# Mutating an antibody Fv against an excisionase-family DNA-binding protein

The target was an excisionase-family DNA binding domain-containing protein from Parafannyhessea umbonata, possibly a single domain of it: MKLEMTYTVRQLHDMTGVPMTTIYDAIHKGLLKAKPLPGYERGYRIKESEVQRYFNGGDAVGSERP

The starting antibody Fv had these VH and VL sequences: VH: DVQLKQSGSSLVQPSQSLSVTCTVSGFSLTDYTIHWVRQSPGKGLEWLGVIYMLGNTKYNAAFISRLSITKDNSKSQVFFKMNSLQARDTAIYYCARFATYDDLKSSKGYWGQGTSVTVSS VL: DIQVTQTPSSLSASLGGKVTITCKTSQDVYKYLAWYQHKPGKGPRLLIHYASTLQPGIPSRFSGSGSGRDYSFSISNLEPEDIATYYCLQDYDGGTFGGGTKLEIK

A model of the two together, with the target as the first chain:
Amino acid sequence: MKLEMTYTVRQLHDMTGVPMTTIYDAIHKGLLKAKPLPGYERGYRIKESEVQRYFNGGDAVGSERP
Amino acid sequence: DVQLKQSGSSLVQPSQSLSVTCTVSGFSLTDYTIHWVRQSPGKGLEWLGVIYMLGNTKYNAAFISRLSITKDNSKSQVFFKMNSLQARDTAIYYCARFATYDDLKSSKGYWGQGTSVTVSS
Amino acid sequence: DIQVTQTPSSLSASLGGKVTITCKTSQDVYKYLAWYQHKPGKGPRLLIHYASTLQPGIPSRFSGSGSGRDYSFSISNLEPEDIATYYCLQDYDGGTFGGGTKLEIK
């Protein structure tokens, strides 16, 4: 088993410059897979593989782009 | 021992360009954003722009046509360039790492020493 | 860009008194709003970030509150060292400083 880095919405904003509202919208529409954190109003964790898939247009397996 | 060290002050003639280099230590530019701010007698503190961890930028709309922020992560340097300076651009220019908050965690903010820029009238 | 309206632009108060400064944003900044103190000849000094989190070493007579588009900053038990200009900063998207509030103590 390999431990994978996870990111918060704020970290994704600080990495990419994409507005936080855009990232939340993508999560809520199911376009960006995220694990909600219990007890946090807008707390999500996004795995590094999902970040790469979404922001870089996919991975080597199962690209989501047409 | 986080530090942001800025290149030195300058006297600039009207219509010339300003270049300021911000050299950081104690942290990696791949892990933090760097903002640019100026302080002028007439307008106080003004936010100019930011470079994000992966190199994308956002600029204050009033400056976007004449402002460029870039960086070299391996040299720990951020480069600020502003074109077409006029007397109203006389100010102290700062690079800064802002304090952040994320899911009950805070990071500390740090500011460069400032670069004094005088535009001759 | 997110607009920030800071009021008042200047303020005069007595030693030992209390002052309150407000910032209104053009959209919700989700508490990503900070308060800075600026004195001539010095760089900006962070007092409060995330609307209400007091920085280490800042006296508890400084306080901040707010959410959404409406944020407040207060100084109680005013001391002579509080003579300064105060600014809010949103950093939810890019950055925007308020216009500043010059505080004098009479």
């Amino acid at each position: 088993m390999k431990l994978e880095m996870t990111y918060t919405v704020r970290q994704l904003h600080d990495m990419t410059g994409v507005p936080m509202t855009t990232i939340y919208d993508a999560i809520h529409k199911g376009l960006l897979k995220a694990k909600p954190l219990p007890g946090y109003e807008r707390g999500y964790r996004i795995k590094e593989s999902e970040v790469q898939r979404y922001f870089n247009g996919g991975d080597a397996v199962g690209s989501e782009r047409p | 021992d986080v530090q942001l060290k800025q290149s030195g002050s300058s006297l600039v003639q009207p219509s010339q360009s300003l270049s300021v280099t911000c050299t950081v230590s104690g942290f990696s530019l791949t892990d933090y954003t760097i903002h640019w701010v100026r302080q002028s007698p007439g307008k106080g503190l003004e936010w100019l722009g930011v470079i994000y961890m992966l190199g994308n930028t956002k600029y204050n709309a009033a400056f976007i046509s004449r402002l460029s922020i870039t960086k070299d992560n391996s040299k720990s340097q951020v480069f600020f360039k502003m074109n077409s300076l006029q007397a109203r651009d006389t100010a102290i220019y700062y690079c800064a790492r802002f304090a952040t908050y994320d899911d009950l965690k805070s990071s500390k903010g740090y500011w460069g020493q400032g670069t004094s820029v005088t535009v001759s009238s | 860009d997110i607009q920030v309206t800071q009021t008042p632009s200047s303020l005069s108060a007595s030693l030992g008194g209390k002052v309150t400064i407000t910032c209104k944003t053009s959209q919700d900044v989700y508490k990503y709003l900070a308060w800075y103190q600026h004195k001539p000849g010095k760089g900006p000094r962070l007092l409060i970030h995330y609307a209400s989190t007091l920085q280490p070493g800042i006296p508890s007579r400084f306080s901040g509150s707010g959410s959404g588009r409406d944020y407040s900053f207060s100084i109680s038990n005013l001391e002579p060292e509080d003579i300064a200009t105060y600014y809010c900063l949103q950093d939810y998207d890019g950055g925007t400083f308020g216009g500043g509030t010059k505080l004098e103590i009479k």

Residues were numbered sequentially along each chain. All structures and binding effects described here came from computation, and none was measured experimentally.

In the starting complex, VH CDR-H1 and CDR-H2 met a helical stretch of the target, His13 to Thr16, and the following loop residue Gly17. VH CDR-H3 reached target Thr8, Tyr40 and Arg45, while VL contacted target Arg10 and Met20. Each mutant was built on and compared with the incumbent, the best design up to that point.

## VH K105Q and S106P

The predicted effect of VH K105Q with S106P was negative, and the pair was dropped. Neither CDR-H3 position held a steady target contact before or after. Nearby, however, VH Asp102 left target Thr8 to hydrogen-bond with Gln11, and VH Leu104 lost its packing on target Tyr40. This suggested an indirect change in loop shape, attributable to neither mutation alone.

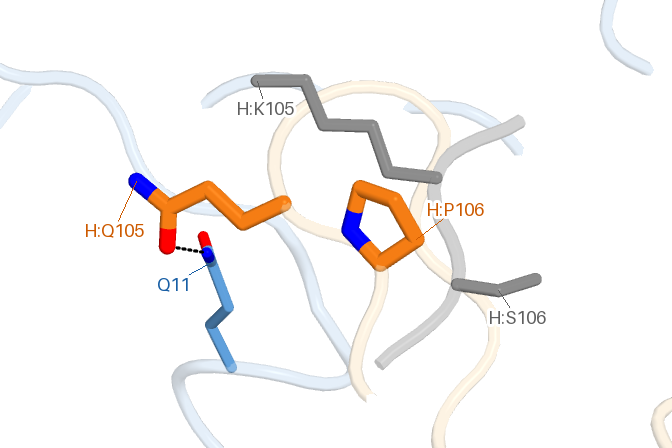
VH K105Q and S106P near target Gln11, with the old binder laid onto the new pose; old side chains are gray, new ones orange and target residues blue. Throughout, dashed lines are the polar contacts of just the one model drawn; only those that persist from model to model count as bonds in the text.

## VH L54G and VL Y32F

Combining VH L54G with VL Y32F gave a far poorer predicted binder, for which no reliable complex emerged. VH Leu54 had packed on target Met15 and shared a backbone hydrogen bond with it, while VL Tyr32 had rested against target Arg10 and Met20. The mutant lacked both the leucine side chain and the tyrosine hydroxyl, so their effects could not be separated here.

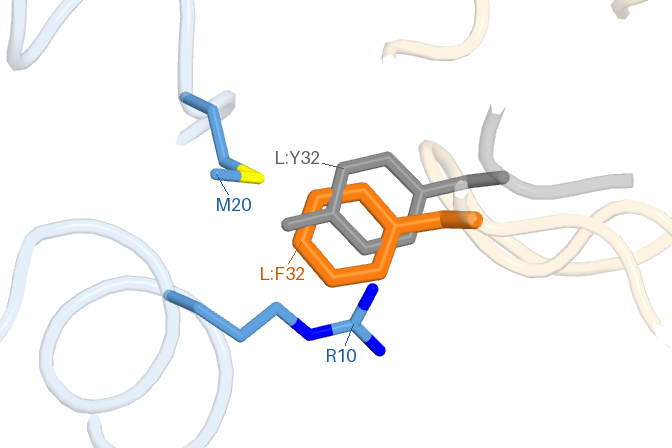
VL Y32F beside target Arg10 and Met20.

## VH M53F and L54F

VH M53F with L54F was computed to be highly unfavorable, leaving the binding mode uncertain. The original CDR-H2 residues had made backbone hydrogen bonds to target Asp14 and Met15 and packed against them. Adjacent rigid rings may have been too bulky for such a close approach.

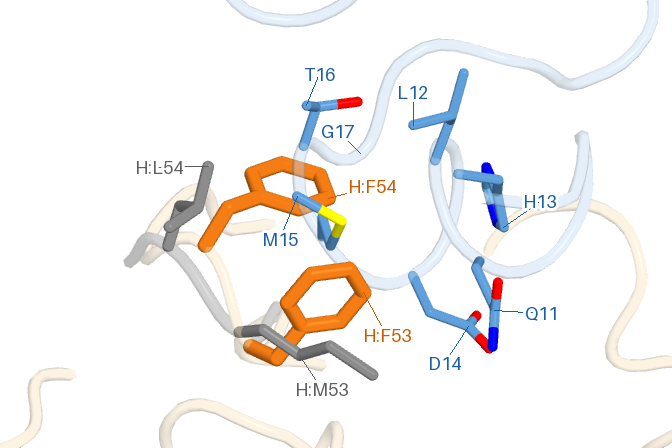
VH M53F and L54F laid onto the earlier design's pose, beside target residues Gln11 to Gly17.

## VH Y52S

With VH Y52S, predicted binding was much weaker, and the Fv could not be placed with confidence. VH Tyr52 had lain across target His13, Asp14, Thr16 and Gly17. Serine retained a hydroxyl but no ring, which implied that the broad aromatic surface mattered at this helix end.

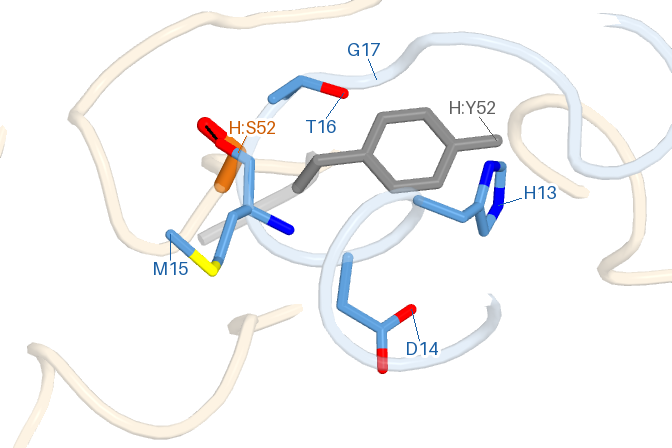
VH Y52S beside target residues His13 to Gly17.

## VH Y52E and D102H

The VH Y52E and D102H mutant was a much poorer predicted binder and had no dependable pose. Glutamate replaced the ring with a negative charge near target Asp14, a possible source of repulsion. Histidine replaced an aspartate that had hydrogen-bonded to and packed on target Thr8. Either change could have been responsible.

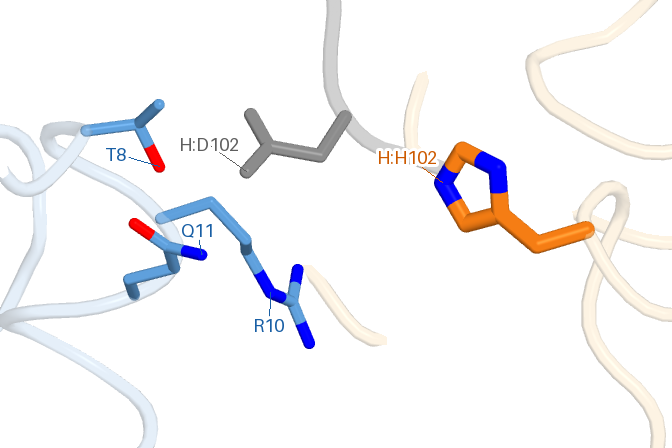
VH D102H laid onto the earlier design's pose, near target Thr8, Arg10 and Gln11.

## VH Y52M and VL D91Y

Pairing VH Y52M with VL D91Y had a strongly negative predicted effect, and no convincing complex was found. Methionine was hydrophobic but lacked tyrosine's flat face. In CDR-L3, VL Asp91 had held target Arg10 through a salt bridge and a backbone hydrogen bond, and a neutral tyrosine could not supply that charge pairing.

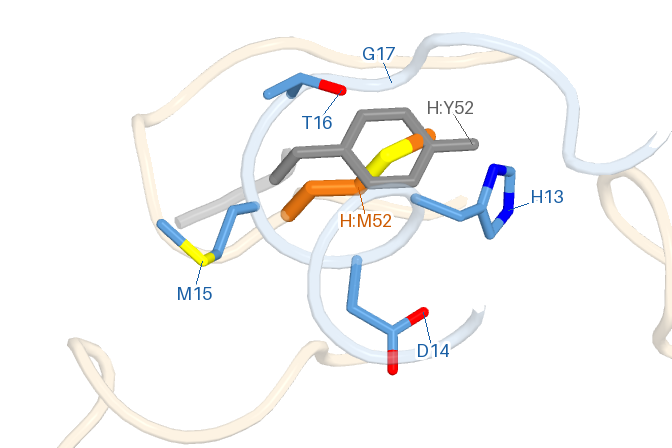
VH Y52M beside target residues His13 to Gly17.

## VH M53K

Predicted binding was far weaker after VH M53K, with the pose left unresolved. VH Met53 had packed on target Asp14 and Met15. Although lysine might in principle pair with the aspartate, the result suggested that this position needed nonpolar contact and accommodated a charge poorly.

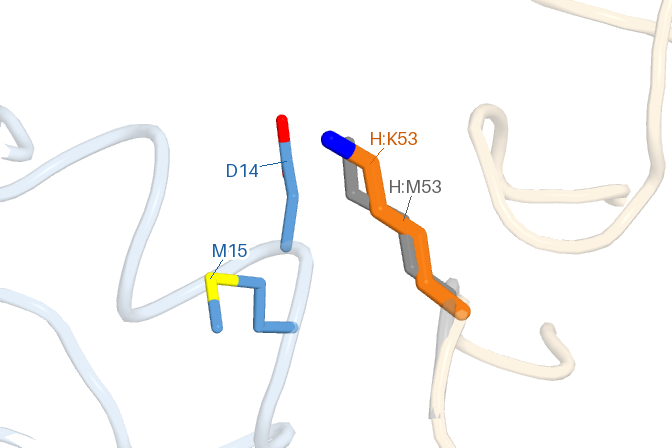
VH M53K beside target Asp14 and Met15.

## VH Y52Q and M53R

Together, VH Y52Q and M53R were computed to be very unfavorable, and the model settled on no trustworthy arrangement. A polar amide and a charged guanidinium replaced the side chains that had covered much of the target's His13 to Gly17 stretch. The loss was consistent with the earlier single mutations at both positions.

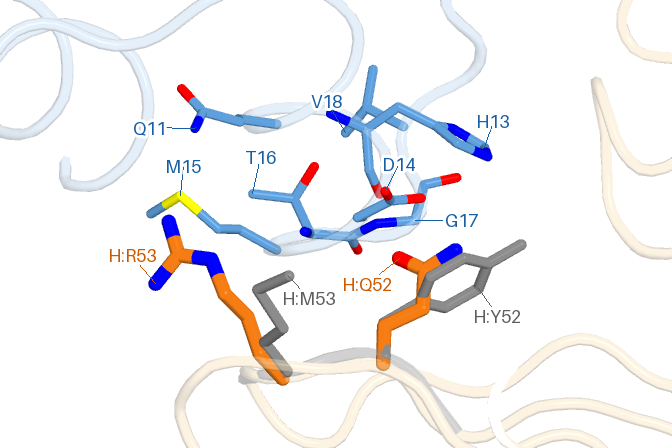
VH Y52Q and M53R laid onto the earlier design's pose, beside target Gln11 and His13 to Val18.

## VH L54M

VH L54M left predicted binding essentially unchanged, and the incumbent was kept. Like leucine, methionine packed on target Met15 and preserved the backbone hydrogen bond to it. A nonpolar side chain of similar size apparently served equally well.

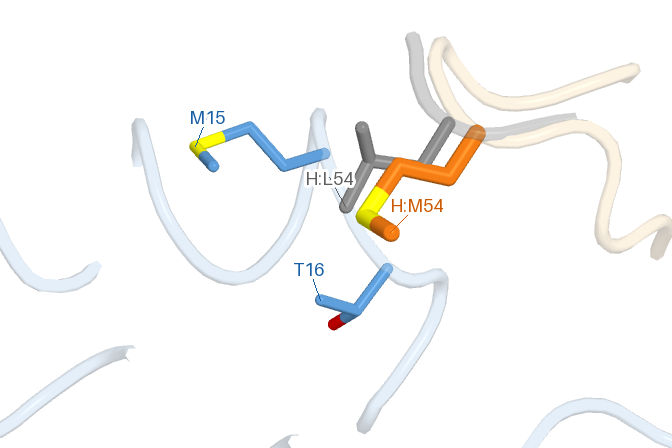
VH L54M beside target Met15 and Thr16.

## VH M53S

VH M53S produced a far poorer predicted binder whose placement was unreliable. Serine added no charge, but was probably too short and polar to reproduce methionine's packing on target Asp14 and Met15. Read alongside the lysine mutant, it suggested a need for both reach and hydrophobicity.

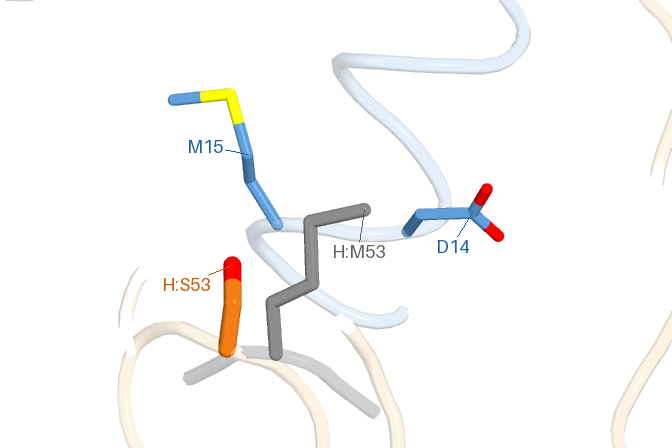
VH M53S beside target Asp14 and Met15.

## VH Y52R and D102L

The predicted effect of VH Y52R with D102L was sharply negative, with no credible pose to inspect. Arginine offered a planar, positive group near target Asp14, but no aromatic ring. Leucine had no side-chain atom able to hydrogen-bond with target Thr8. Their individual costs remained unknown.

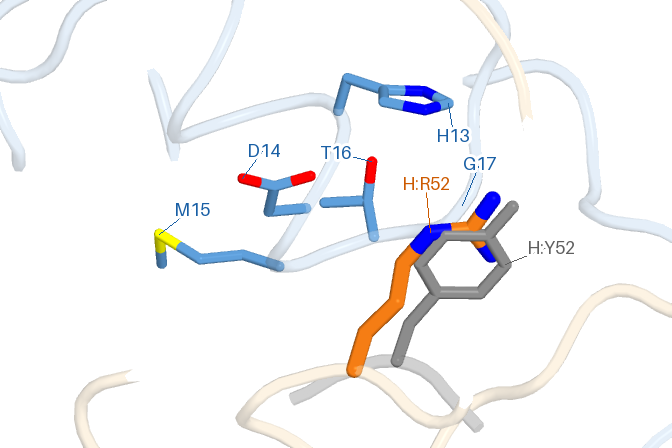
VH Y52R beside target residues His13 to Gly17.

## VH L54G

On its own, VH L54G made predicted binding much weaker and left the complex ill-defined. Glycine removed the side chain that had packed on target Met15, and its flexibility may also have loosened the backbone pairing. This mutation was therefore sufficient to explain the earlier loss with VL Y32F, whose own effect stayed undetermined.

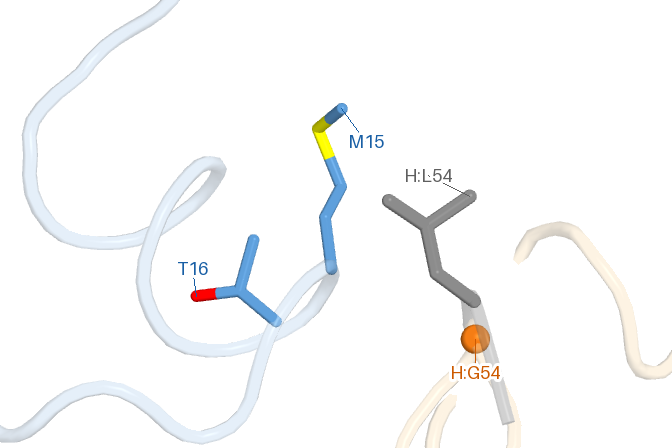
VH L54G beside target Met15 and Thr16.

## VH T33H

VH T33H was computed to be unfavorable. In CDR-H1, histidine packed on target Asp14 just as threonine had, so the contacts did not explain the decline. The larger ring may simply have fitted less comfortably.

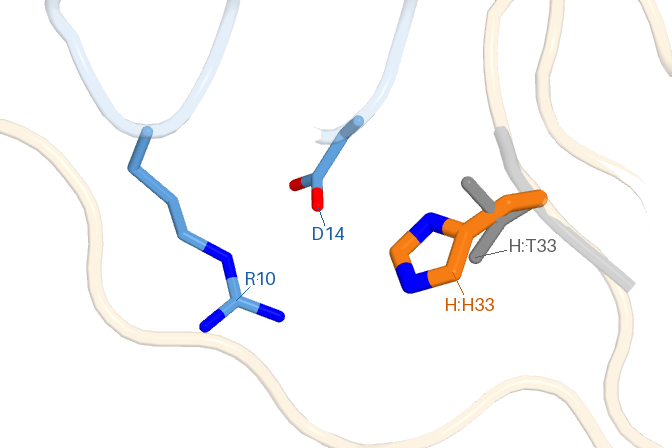
VH T33H near target Arg10 and Asp14.

## VH M53F

VH M53F alone was a poorer predicted binder than the incumbent. Phenylalanine kept the backbone hydrogen bond to target Asp14 and the packing on Asp14 and Met15, leaving no obvious cause in the contacts. It cost less than lysine or serine, as expected of a hydrophobic position, though flexible methionine probably fitted better. The larger loss in the double phenylalanine mutant suggested that VH L54F had added a penalty there.

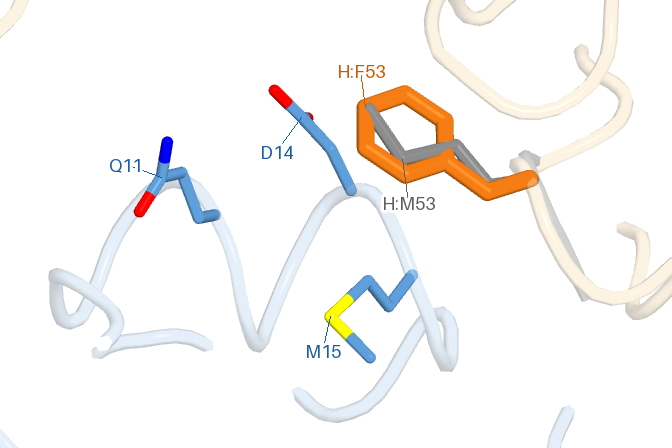
VH M53F near target Gln11, Asp14 and Met15.

## VH Y101L

For VH Y101L, the predicted effect was strongly negative, and the Fv had no well-supported position on the target. VH Tyr101 had only grazed target Arg10, so direct contact hardly accounted for this. The ring may instead have supported the shape of CDR-H3.

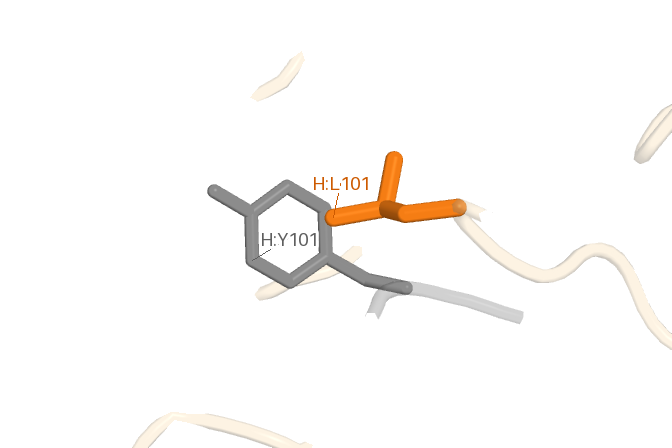
VH Y101L laid onto the earlier design's pose, with no target residue close enough to be drawn.

## VH D103Y

VH D103Y gave a better predicted binder, which became the incumbent. The aspartate had formed a salt bridge with target Arg45, whereas tyrosine packed on target Leu37, Tyr40, Arg42 and Gly43. Neighboring VH Leu104 lost its contact with target Tyr40. Covering this partly hydrophobic loop with a ring appeared to outweigh the lost ion pair, which may have been worth little if exposed to water.

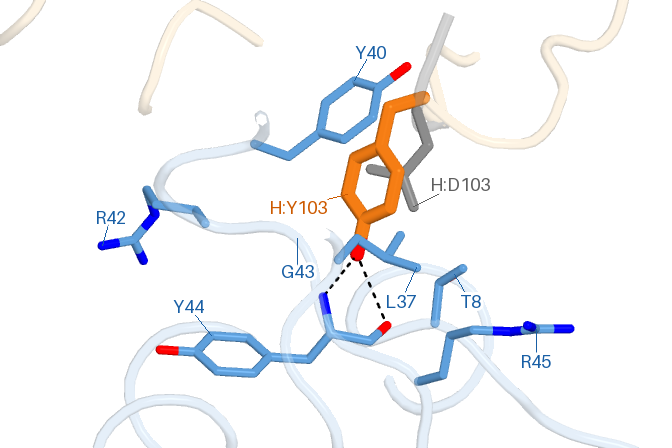
VH D103Y among target Thr8, Leu37, Tyr40 and Arg42 to Arg45.

## VH D102S

Added to the new incumbent, VH D102S was computed to be highly unfavorable and yielded no secure pose, so it was discarded. VH Asp102 had packed on and hydrogen-bonded to target Thr8. Serine could also form hydrogen bonds, so the aspartate's reach or charge seemed to matter, in keeping with the histidine- and leucine-containing double mutants.

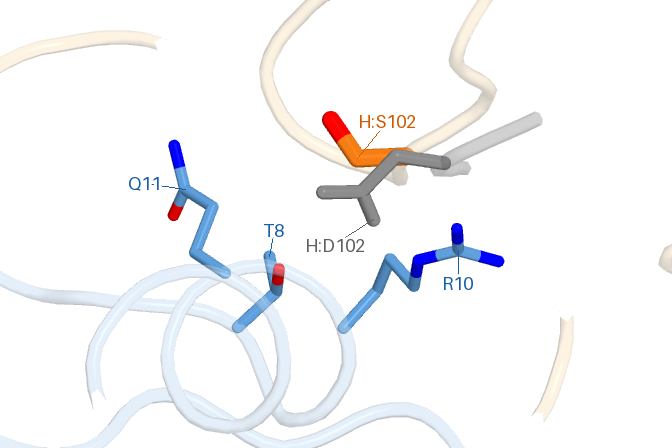
VH D102S near target Thr8, Arg10 and Gln11.

## VH S106P and VL Y92S

Predicted binding was stronger with VH S106P and VL Y92S, and both were carried forward. In the incumbent, VL Tyr92 had packed on target Met20 and hydrogen-bonded to Thr21, including its backbone. Serine kept the Met20 packing and made a backbone-to-backbone hydrogen bond with that residue. Meanwhile, VL Tyr30 came to pack on target Met20 and Thr21 and took up hydrogen bonding to Thr21, perhaps because the smaller serine left room.

VH position 106 again had no steady target contact, although proline may have stiffened CDR-H3. It had earlier appeared in an unfavorable pair, but neither of the present mutations was tested alone, so the gain could not be divided between them.

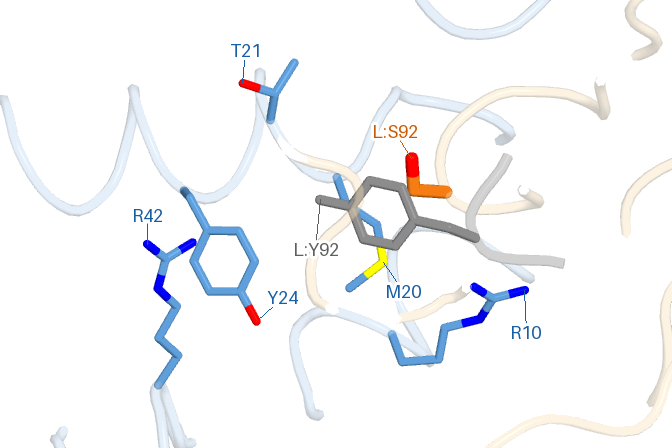
VL Y92S near target Arg10, Met20, Thr21, Tyr24 and Arg42.

## The resulting design

The best design overall carried VH D103Y, VH S106P and VL Y92S: VH: DVQLKQSGSSLVQPSQSLSVTCTVSGFSLTDYTIHWVRQSPGKGLEWLGVIYMLGNTKYNAAFISRLSITKDNSKSQVFFKMNSLQARDTAIYYCARFATYDYLKPSKGYWGQGTSVTVSS VL: DIQVTQTPSSLSASLGGKVTITCKTSQDVYKYLAWYQHKPGKGPRLLIHYASTLQPGIPSRFSGSGSGRDYSFSISNLEPEDIATYYCLQDSDGGTFGGGTKLEIK

It was a far better predicted binder than the starting Fv, and its interface was modelled with confidence. VH Tyr103 now packed on target Thr8, Leu37 and Tyr40 and hydrogen-bonded to the backbone of Tyr44, while VH Leu104 lay against target Thr8 and Arg45. VL Tyr30 extended to target Tyr24 and Arg42, and VL Asp93 touched target Pro19. VL Asp28 and Lys31 formed salt bridges with target Arg42 and Glu41, respectively.

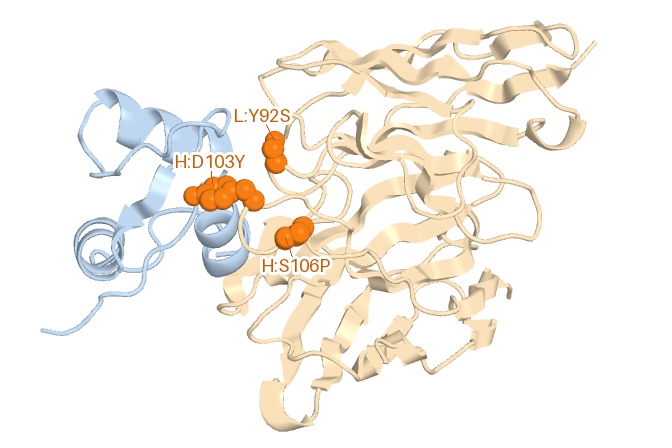
The whole final complex, with the target pale blue, the binder pale orange and side chains that differ from the start as orange spheres.

## What the target wanted from a binder

Against target His13 to Gly17, the predictions favored close nonpolar packing together with backbone hydrogen bonds. This meant tyrosine at VH 52, methionine at VH 53 and leucine or methionine at VH 54, with threonine preferred to histidine at VH 33. In CDR-H3, they favored tyrosine at VH 101, aspartate at VH 102 facing target Thr8, and tyrosine at VH 103 against the Leu37 and Tyr40 loop.

Near target Met20 and Thr21, the favored arrangement had a small serine at VL 92 and the VL Tyr30 ring on the target, although this was seen only alongside VH Pro106. The salt bridge from VL Asp91 to target Arg10 persisted in the best design, but its contribution was never isolated.

The predictions argued against removing the ring at VH 52 or 101, placing charged, small polar or aromatic residues at VH 53, using glycine at VH 54, and replacing the aspartate at VH 102.